Q: The target is a DUF1918 domain-containing protein from Halobacteria: MAEFSTGDTVRIDIPDETDPDHDSYHGGHGRIIDVVKGEITTITGEQIEEPRYRIRLSDGEELELPAHAIRPPIQ

The starting antibody Fv, with heavy (HC) and light (LC) chains each numbered sequentially, is: VH: QVQLQESGPGLVKPSETLSLTCSISGVSMSGDGWSWIRQSPGKGLEWIGYILSSGSTNYNPSLKSRLTISVDTSKNQFSLKITSVTAADTAVYYCASYKLTYSSGFDYWGQGTPVTVSS VL: EIVLTQSPATLSVSPGGRASLSCRASQSINNNLSWYQQKPGQAPRLVIYGASRLATDISPRFSGSRSGTDFNLTISRMQSGDFAVYFCQQFRNLTFTFGQGTKLEIK

The predicted pose of the binder on its target:
């Protein structure tokens, strides 16, 4: 799983076009402002720790996204 | 099959602490945000804050200074404390869940518990 | 703070009719708007999320739409169970706010 830190620039990756968050956020860039602990339950019922990231976009909007929704930036 | 149920005292004296618990059944607490929402006469719905199963919180800035939300995953419960209450805190208090996405809403709600702040 | 302004405050519709409820956001919220139905003595019930997506077990007689910061909830072929108070709700900057409600009553 990719690791990101406060201050990193990231790209939002929500590729499912049927997800309403796709139109709003997919492909946008932001900067990580905080790393928050989260948990998910796997398909097999196992609970695992997954970080969530608080991200500030260029317009100042703040989001909190799961680790699988962010990627390294595109230059 | 998912059920949320609020419990706690229905009457609280001014300046004291409001304390509520939400019991959750039918779902694991991981993966969702666990929220408190209140509805006052004449003011409508107000979001109070949420907690993740990890203990991470996010509070309504207008209430943050008086507010504590806690979680006990071993009991499948989360709680609300509001200190220094006034009549403005009189409301029906709901617990609710939401999926941690920006387009989602609160998909499961408790039935609500009325709390009156009165001498 | 983002303010949601609902109109009208009260809307009277005959059974079998069509209702259109409005929610206007004070600034852009993308598609981050949900609609709730609340009957007396009950908790709110989610009916629309993501501006236009039907919530689980909600009749397709309900539909949501967006034009910029203006959002609408439409209910076709009104049934007795549809007469209730409706709230819109947004989520931006990790903060939720609700509209003041529209009461939908029998004409």
């Amino acid at each position: 799983m990719a690791e990101f830190s406060t201050g990193d620039t990231v790209r939002i990756d929500i590729p499912d076009e049927t997800d309403p968050d796709h139109d709003s956020y997919h492909g946008g860039h932001g900067r990580i402002i905080d790393v928050v602990k989260g948990e998910i339950t796997t398909i097999t019922g196992e609970q695992i720790e997954e970080p969530r990231y608080r991200i500030r976009l260029s317009d100042g909007e703040e989001l909190e996204l799961p680790a699988h929704a962010i990627r390294p930036p595109i230059q | 099959q998912v059920q949320l149920q609020e419990s706690g005292p229905g009457l609280v004296k001014p300046s004291e602490t409001l304390s509520l618990t939400c019991s959750i059944s039918g779902v694991s607490m991981s993966g969702d945000g666990w929220s408190w929402i209140r509805q006052s006469p004449g003011k409508g719905l107000e979001w109070i804050g949420y907690i993740l199963s990890s203990g991470s919180t996010n509070y309504n800035p207008s209430l943050k200074s008086r507010l504590t939300i806690s979680v006990d995953t071993s009991k499948n419960q989360f709680s609300l404390k509001i200190t220094s209450v006034t009549a403005a805190d009189t409301a029906v208090y709901y617990c609710a869940s939401y999926k941690l996405t920006y387009s989602s809403g609160f998909d499961y709600w408790g039935q609500g518990t009325p709390v009156t702040v009165s001498s | 703070e983002i303010v949601l302004t609902q109109s009208p405050a009260t809307l009277s519709v005959s059974p079998g009719g069509r209702a259109s409820l409005s929610c206007r956001a004070s600034q852009s919220i993308n598609n981050n708007l949900s609609w709730y139905q609340q009957k007396p003595g009950q908790a709110p019930r989610l009916v629309i999320y993501g501006a236009s997506r039907l919530a689980t077990d909600i009749s397709p007689r309900f539909s949501g739409s967006r034009s910029g910061t203006d959002f609408n909830l439409t209910i076709s072929r009104m049934q007795s169970g549809d007469f209730a108070v409706y709230f819109c709700q947004q989520f931006r900057n990790l903060t939720f706010t609700f509209g003041q409600g529209t009461k939908l009553e029998i004409k």

A: All structures and binding effects described here are predicted by computation rather than measured.

Q: What does HC S28R/LC N30H do? HC S28 hydrogen-bonds to target Q47, and LC N30 rests against target S24.

A: Predicted affinity is higher, making this the baseline. LC H30 keeps S24, adds target Y25 and hydrogen-bonds to target E61, while HC R28 only grazes Q47. The histidine's wider reach may explain the gain, though the mutations come together.

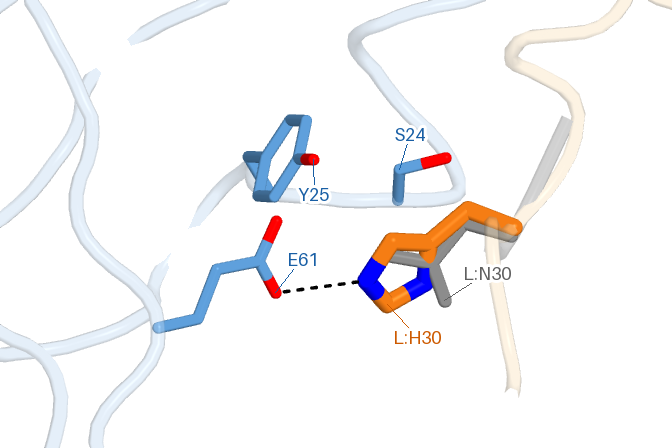
LC N30H beside target S24, Y25 and E61, with the old side chain gray, the new one orange and the target blue. Here and below, any dashes link polar atoms that lie close in one sampled model; the text goes by what most predictions agree on, which may be fewer bonds.

Q: And HC T57P/Y102R? The T57 backbone hydrogen-bonds to target R54. Y102, in CDR-H3, lies against target Y25, L63 and E64 and makes hydrogen bonds involving backbone with D21 and E64.

A: The modelled interface deteriorates, so the baseline stays. P57 hardly reaches R54, and R102 contacts only target D19, although the HC M29 backbone gains a bond to target Q47. Losing the aromatic ring against a partly hydrophobic patch probably hurts, and proline cannot donate a backbone hydrogen bond.

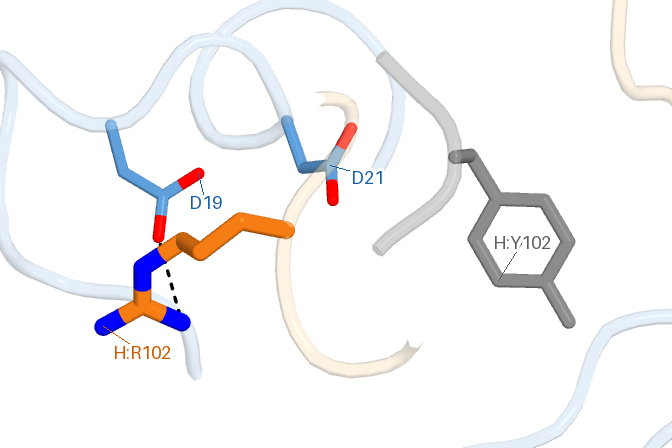
HC Y102R near target D19 and D21, with the old binder laid onto the new pose.

Q: What about HC S103D/LC R92G? HC S103 touches target P20 and bonds to D21 through side chain and backbone. LC R92 forms salt bridges with target D59 and E61.

A: The pair is predicted to be strongly deleterious and is dropped. No reliable binding arrangement emerges. Plausibly, aspartate repels D21 while glycine forfeits the salt bridges.

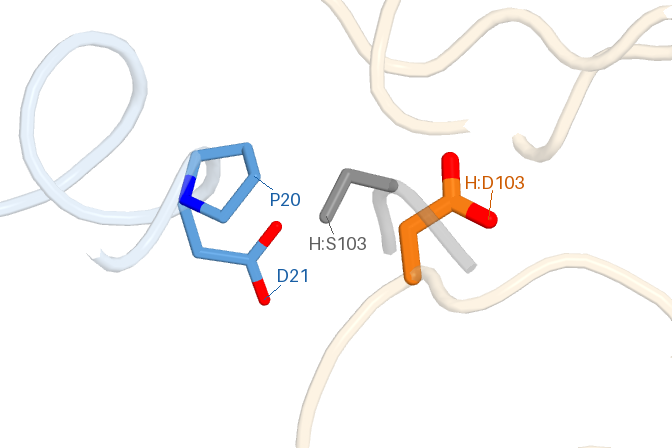
HC S103D laid onto the earlier pose, beside target P20 and D21.

Q: How does LC H30G/L94G fare? H30 contacts target S24, Y25 and E61, and L94 sits against target R54, L63 and E64.

A: Predicted affinity is much lower, and the baseline holds. The antibody finds no convincing position, perhaps because glycines remove two contact surfaces and loosen their loops.

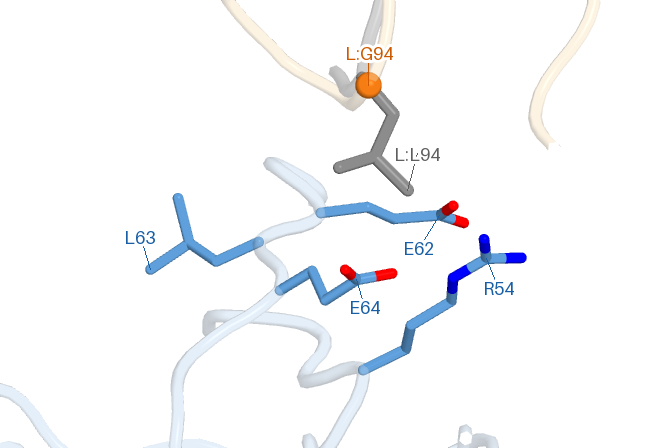
LC L94G laid onto the earlier pose, near target R54, E62, L63 and E64.

Q: What happens with LC N31L? This CDR-L1 asparagine just brushes target P20 and S24.

A: The modelled interface improves, and L31 joins the baseline. Leucine settles against P20, whose nonpolar ring likely suits it better than a polar amide.

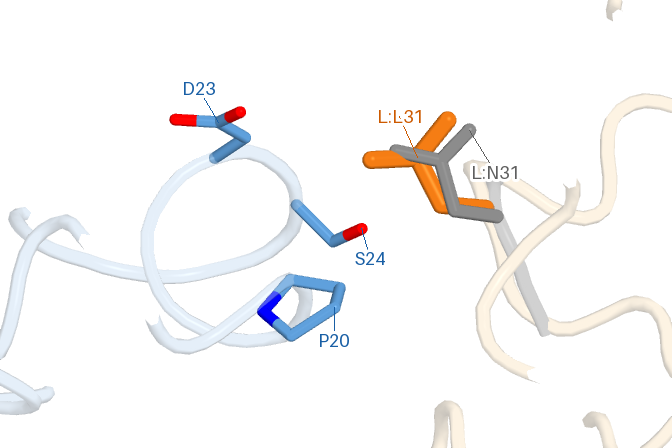
LC N31L beside target P20, D23 and S24.

Q: And HC T101L/LC R53Y? HC T101 grazes target D21, while LC R53 bonds to the target T18 backbone and leans on P20.

A: Predicted affinity is far lower, so neither is kept. LC Y53 retains both contacts and HC L101 skims target D19 and D21, so the contacts do not explain the drop. Removing positive charge near these aspartates might contribute.

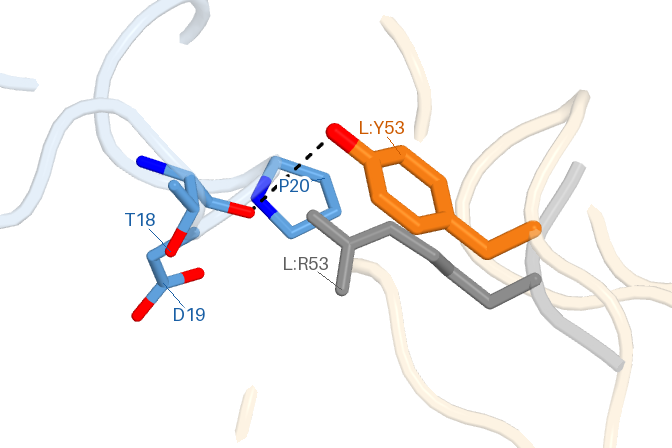
LC R53Y beside target T18, D19 and P20.

Q: What does HC S103V do to a position that touches target P20 and hydrogen-bonds to D21?

A: It is predicted to be highly deleterious, and serine stays. The complex cannot be placed with confidence. Valine is branched and lacks a hydroxyl, suggesting that D21 needs a small hydrogen-bond donor here.

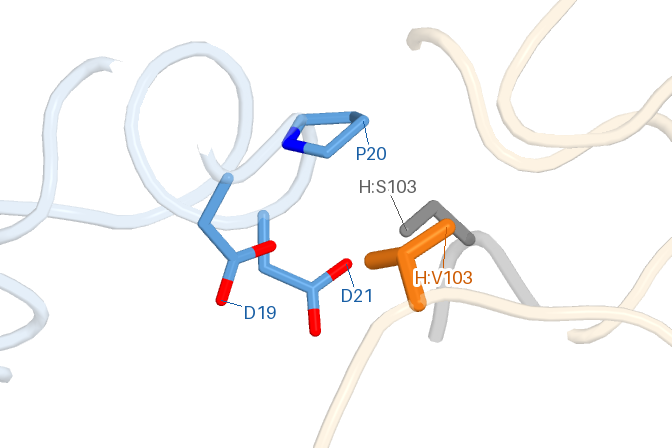
HC S103V laid onto the earlier pose, near target D19, P20 and D21.

Q: What about HC L100Y? In the baseline, this leucine makes only slight contact with target R52.

A: The modelled interface deteriorates, leaving the baseline unchanged. Y100 rests against R52 and bonds to it and to the target E64 backbone. HC S56 gains a bond to E64, and HC Y102 packs against target D21. However, HC S30 loses target T41 and Q47, and HC S53 loses target E39. The larger ring may shift the heavy chain, costing more than it adds.

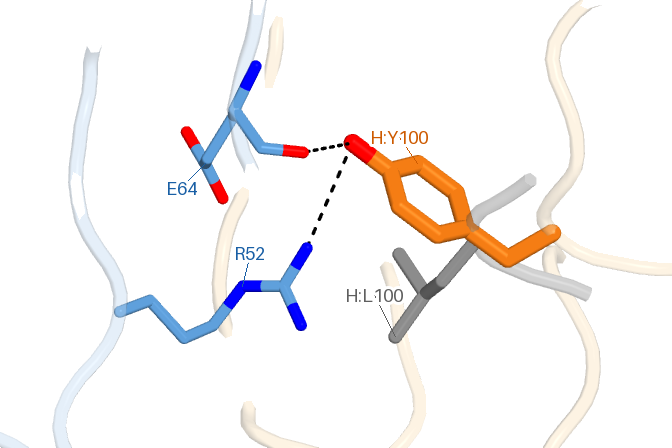
HC L100Y beside target R52 and E64.

Q: How about HC S53W/LC R92T? HC S53 hydrogen-bonds to target E39, and LC R92 pairs with target D59 and E61.

A: Predicted affinity is sharply lower, and the variant is set aside without a dependable pose. Tryptophan may crowd the E39 site, and threonine cannot form salt bridges.

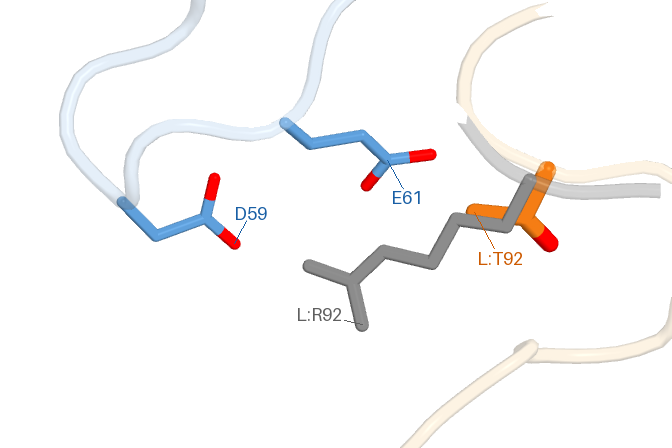
LC R92T laid onto the earlier pose, near target D59 and E61.

Q: And HC L100G/LC R92L? HC L100 skims target R52, while LC R92 bridges target D59 and E61.

A: The modelled interface deteriorates severely, so the baseline stands. No trustworthy complex forms. Leucine offers the two acids no countercharge, and glycine may make CDR-H3 too flexible.

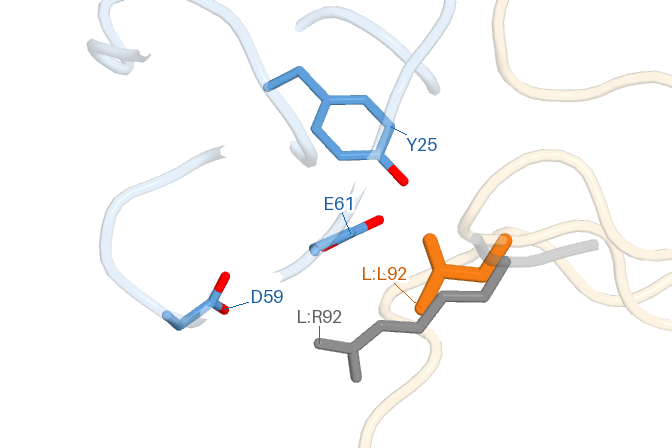
LC R92L laid onto the earlier pose, near target Y25, D59 and E61.

Q: What does HC Y50R/S54A do in CDR-H2? Y50 hardly contacts target E64. S54 lies against target K37 and G38 and bonds to the K37 backbone.

A: This pair is predicted to be beneficial and becomes the baseline. R50 forms a salt bridge with E64, despite sitting near the like-charged target R54. A54 keeps the packing without the hydrogen bond, and HC S56 also loses its bond to K37. Meanwhile, HC N58 bonds to target R54, HC Y102 packs against target D21, and the LC L31 backbone bonds to target S24. The salt bridge is a plausible contributor, but neither mutation is isolated.

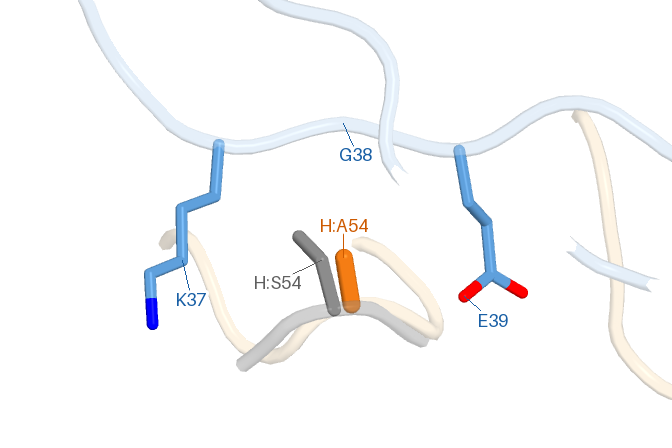
HC S54A beside target K37, G38 and E39.

Q: What about HC N58F/Y102E? N58 bonds to target R54, and Y102 engages target D21, Y25, L63 and the E64 backbone.

A: Predicted affinity is much lower, and both are discarded. The binding geometry becomes uncertain. Phenylalanine cannot keep the hydrogen bond, and glutamate replaces a well-packed ring with a charge that the nearby acids probably repel.

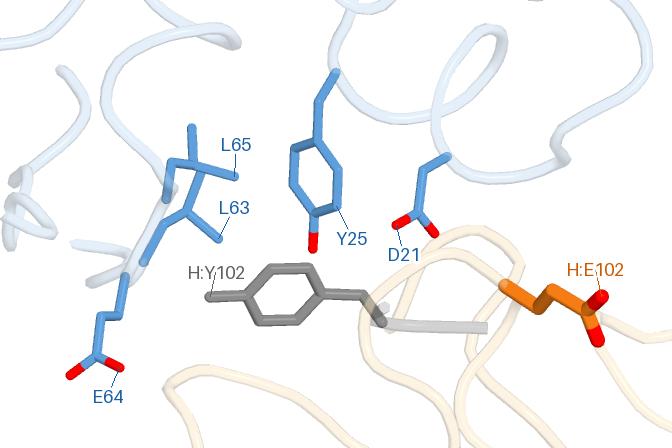
HC Y102E laid onto the earlier pose, near target D21, Y25, L63, E64 and L65.

Q: And HC A54S/LC N93G? HC A54 rests on target K37 and G38, and LC N93 bonds to the target E62 backbone.

A: The modelled interface deteriorates greatly, so the baseline remains. HC S54 makes no lasting contact, and LC G93 bonds to target E61 through its backbone. LC L94 loses target L63 and E64, and HC Y102 loses its packing against target D21. Earlier baselines accommodate serine at HC 54, so a loosened CDR-L3 is the likelier cause, though unproven.

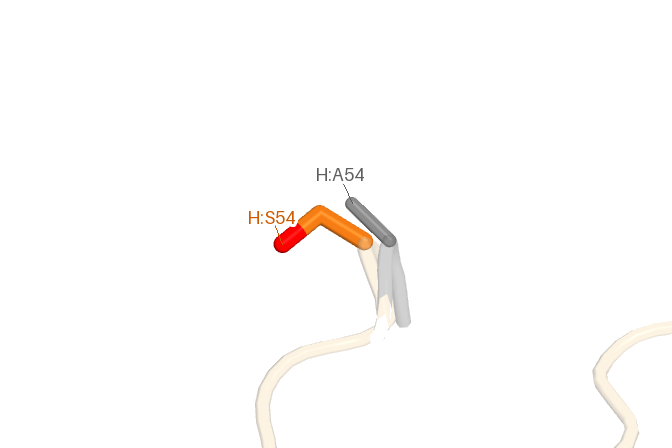
HC A54S with the old binder laid onto the new pose and no target residue close enough to draw.

Q: What happens when LC H30N/L31N restores the starting asparagines? H30 contacts target S24, Y25 and E61, and L31 contacts target P20 and S24.

A: Predicted affinity is lower, so H30 and L31 stay. N30 touches S24 and bonds to Y25 but misses E61, while N31 merely brushes S24. Losing the P20 contact probably matters, consistent with the earlier gain from N31L alone.

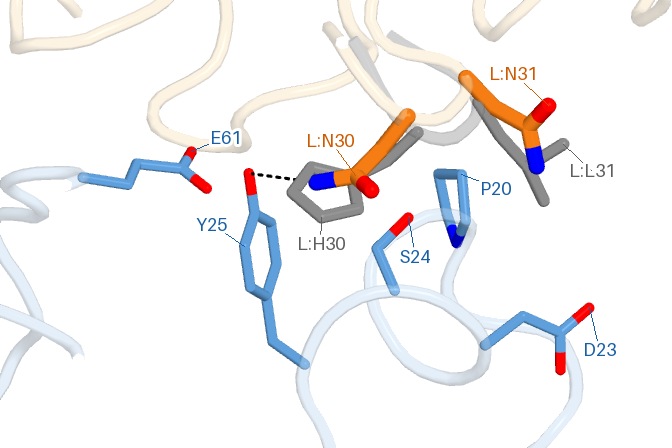
LC H30N/L31N beside target P20, D23, S24, Y25 and E61.

Q: How does HC S56F/LC R92L fare? HC S56 lightly touches target V36, K37 and R54, and LC R92 pairs with target D59 and E61.

A: It is predicted to be strongly deleterious and is not carried forward. No credible pose results. The salt bridges are again forfeited, so the effect of phenylalanine itself is unclear.

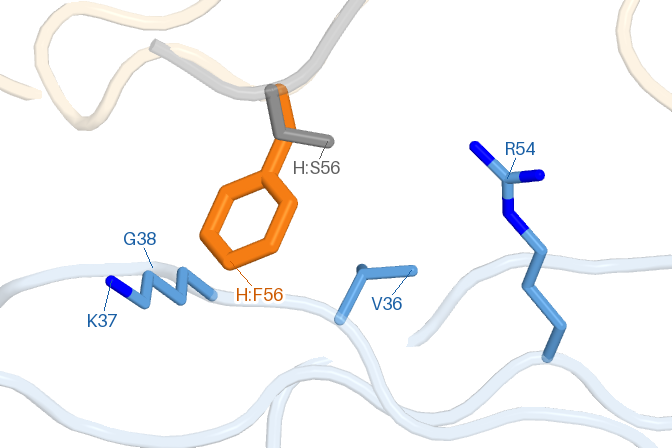
HC S56F laid onto the earlier pose, near target V36, K37, G38 and R54.

Q: Which design is best overall?

A: The one carrying HC S28R/Y50R/S54A and LC N30H/N31L. Its predicted affinity is far higher than the start's, with moderate confidence in the modelled interface. Its sequence is: VH: QVQLQESGPGLVKPSETLSLTCSISGVRMSGDGWSWIRQSPGKGLEWIGRILSAGSTNYNPSLKSRLTISVDTSKNQFSLKITSVTAADTAVYYCASYKLTYSSGFDYWGQGTPVTVSS VL: EIVLTQSPATLSVSPGGRASLSCRASQSIHLNLSWYQQKPGQAPRLVIYGASRLATDISPRFSGSRSGTDFNLTISRMQSGDFAVYFCQQFRNLTFTFGQGTKLEIK

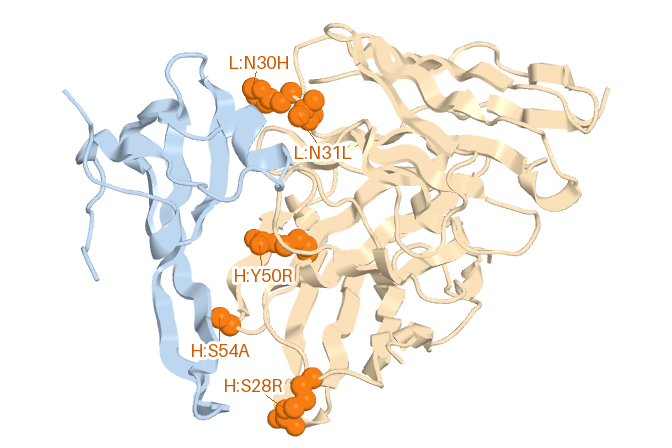
The final complex, with the target pale blue, the binder pale orange and side chains that differ from the start as orange spheres.

Q: What does this target want from a binder?

A: The predictions favor positive charges and hydrogen-bond donors facing its acids: LC R92 at target D59 and E61, LC H30 at E61, HC R50 at E64, and small serines at HC 103 and HC 53 for D21 and E39. They also favor snug packing, with aromatic HC Y102 against target Y25 and L63, LC L94 against L63, LC L31 and R53 against P20, and compact HC A54 against K37 and G38. The amides of HC N58 and LC N32 and N93 add hydrogen bonds to target R54, Y25 and the E62 backbone.

They disfavor acidic residues at HC 102 or 103, glycines in the contact loops, and replacing LC R92, although those changes all come in pairs. The clearest single-mutation evidence favors leucine at LC 31 and argues against valine at HC 103 and tyrosine at HC 100, where new local contacts come with losses elsewhere.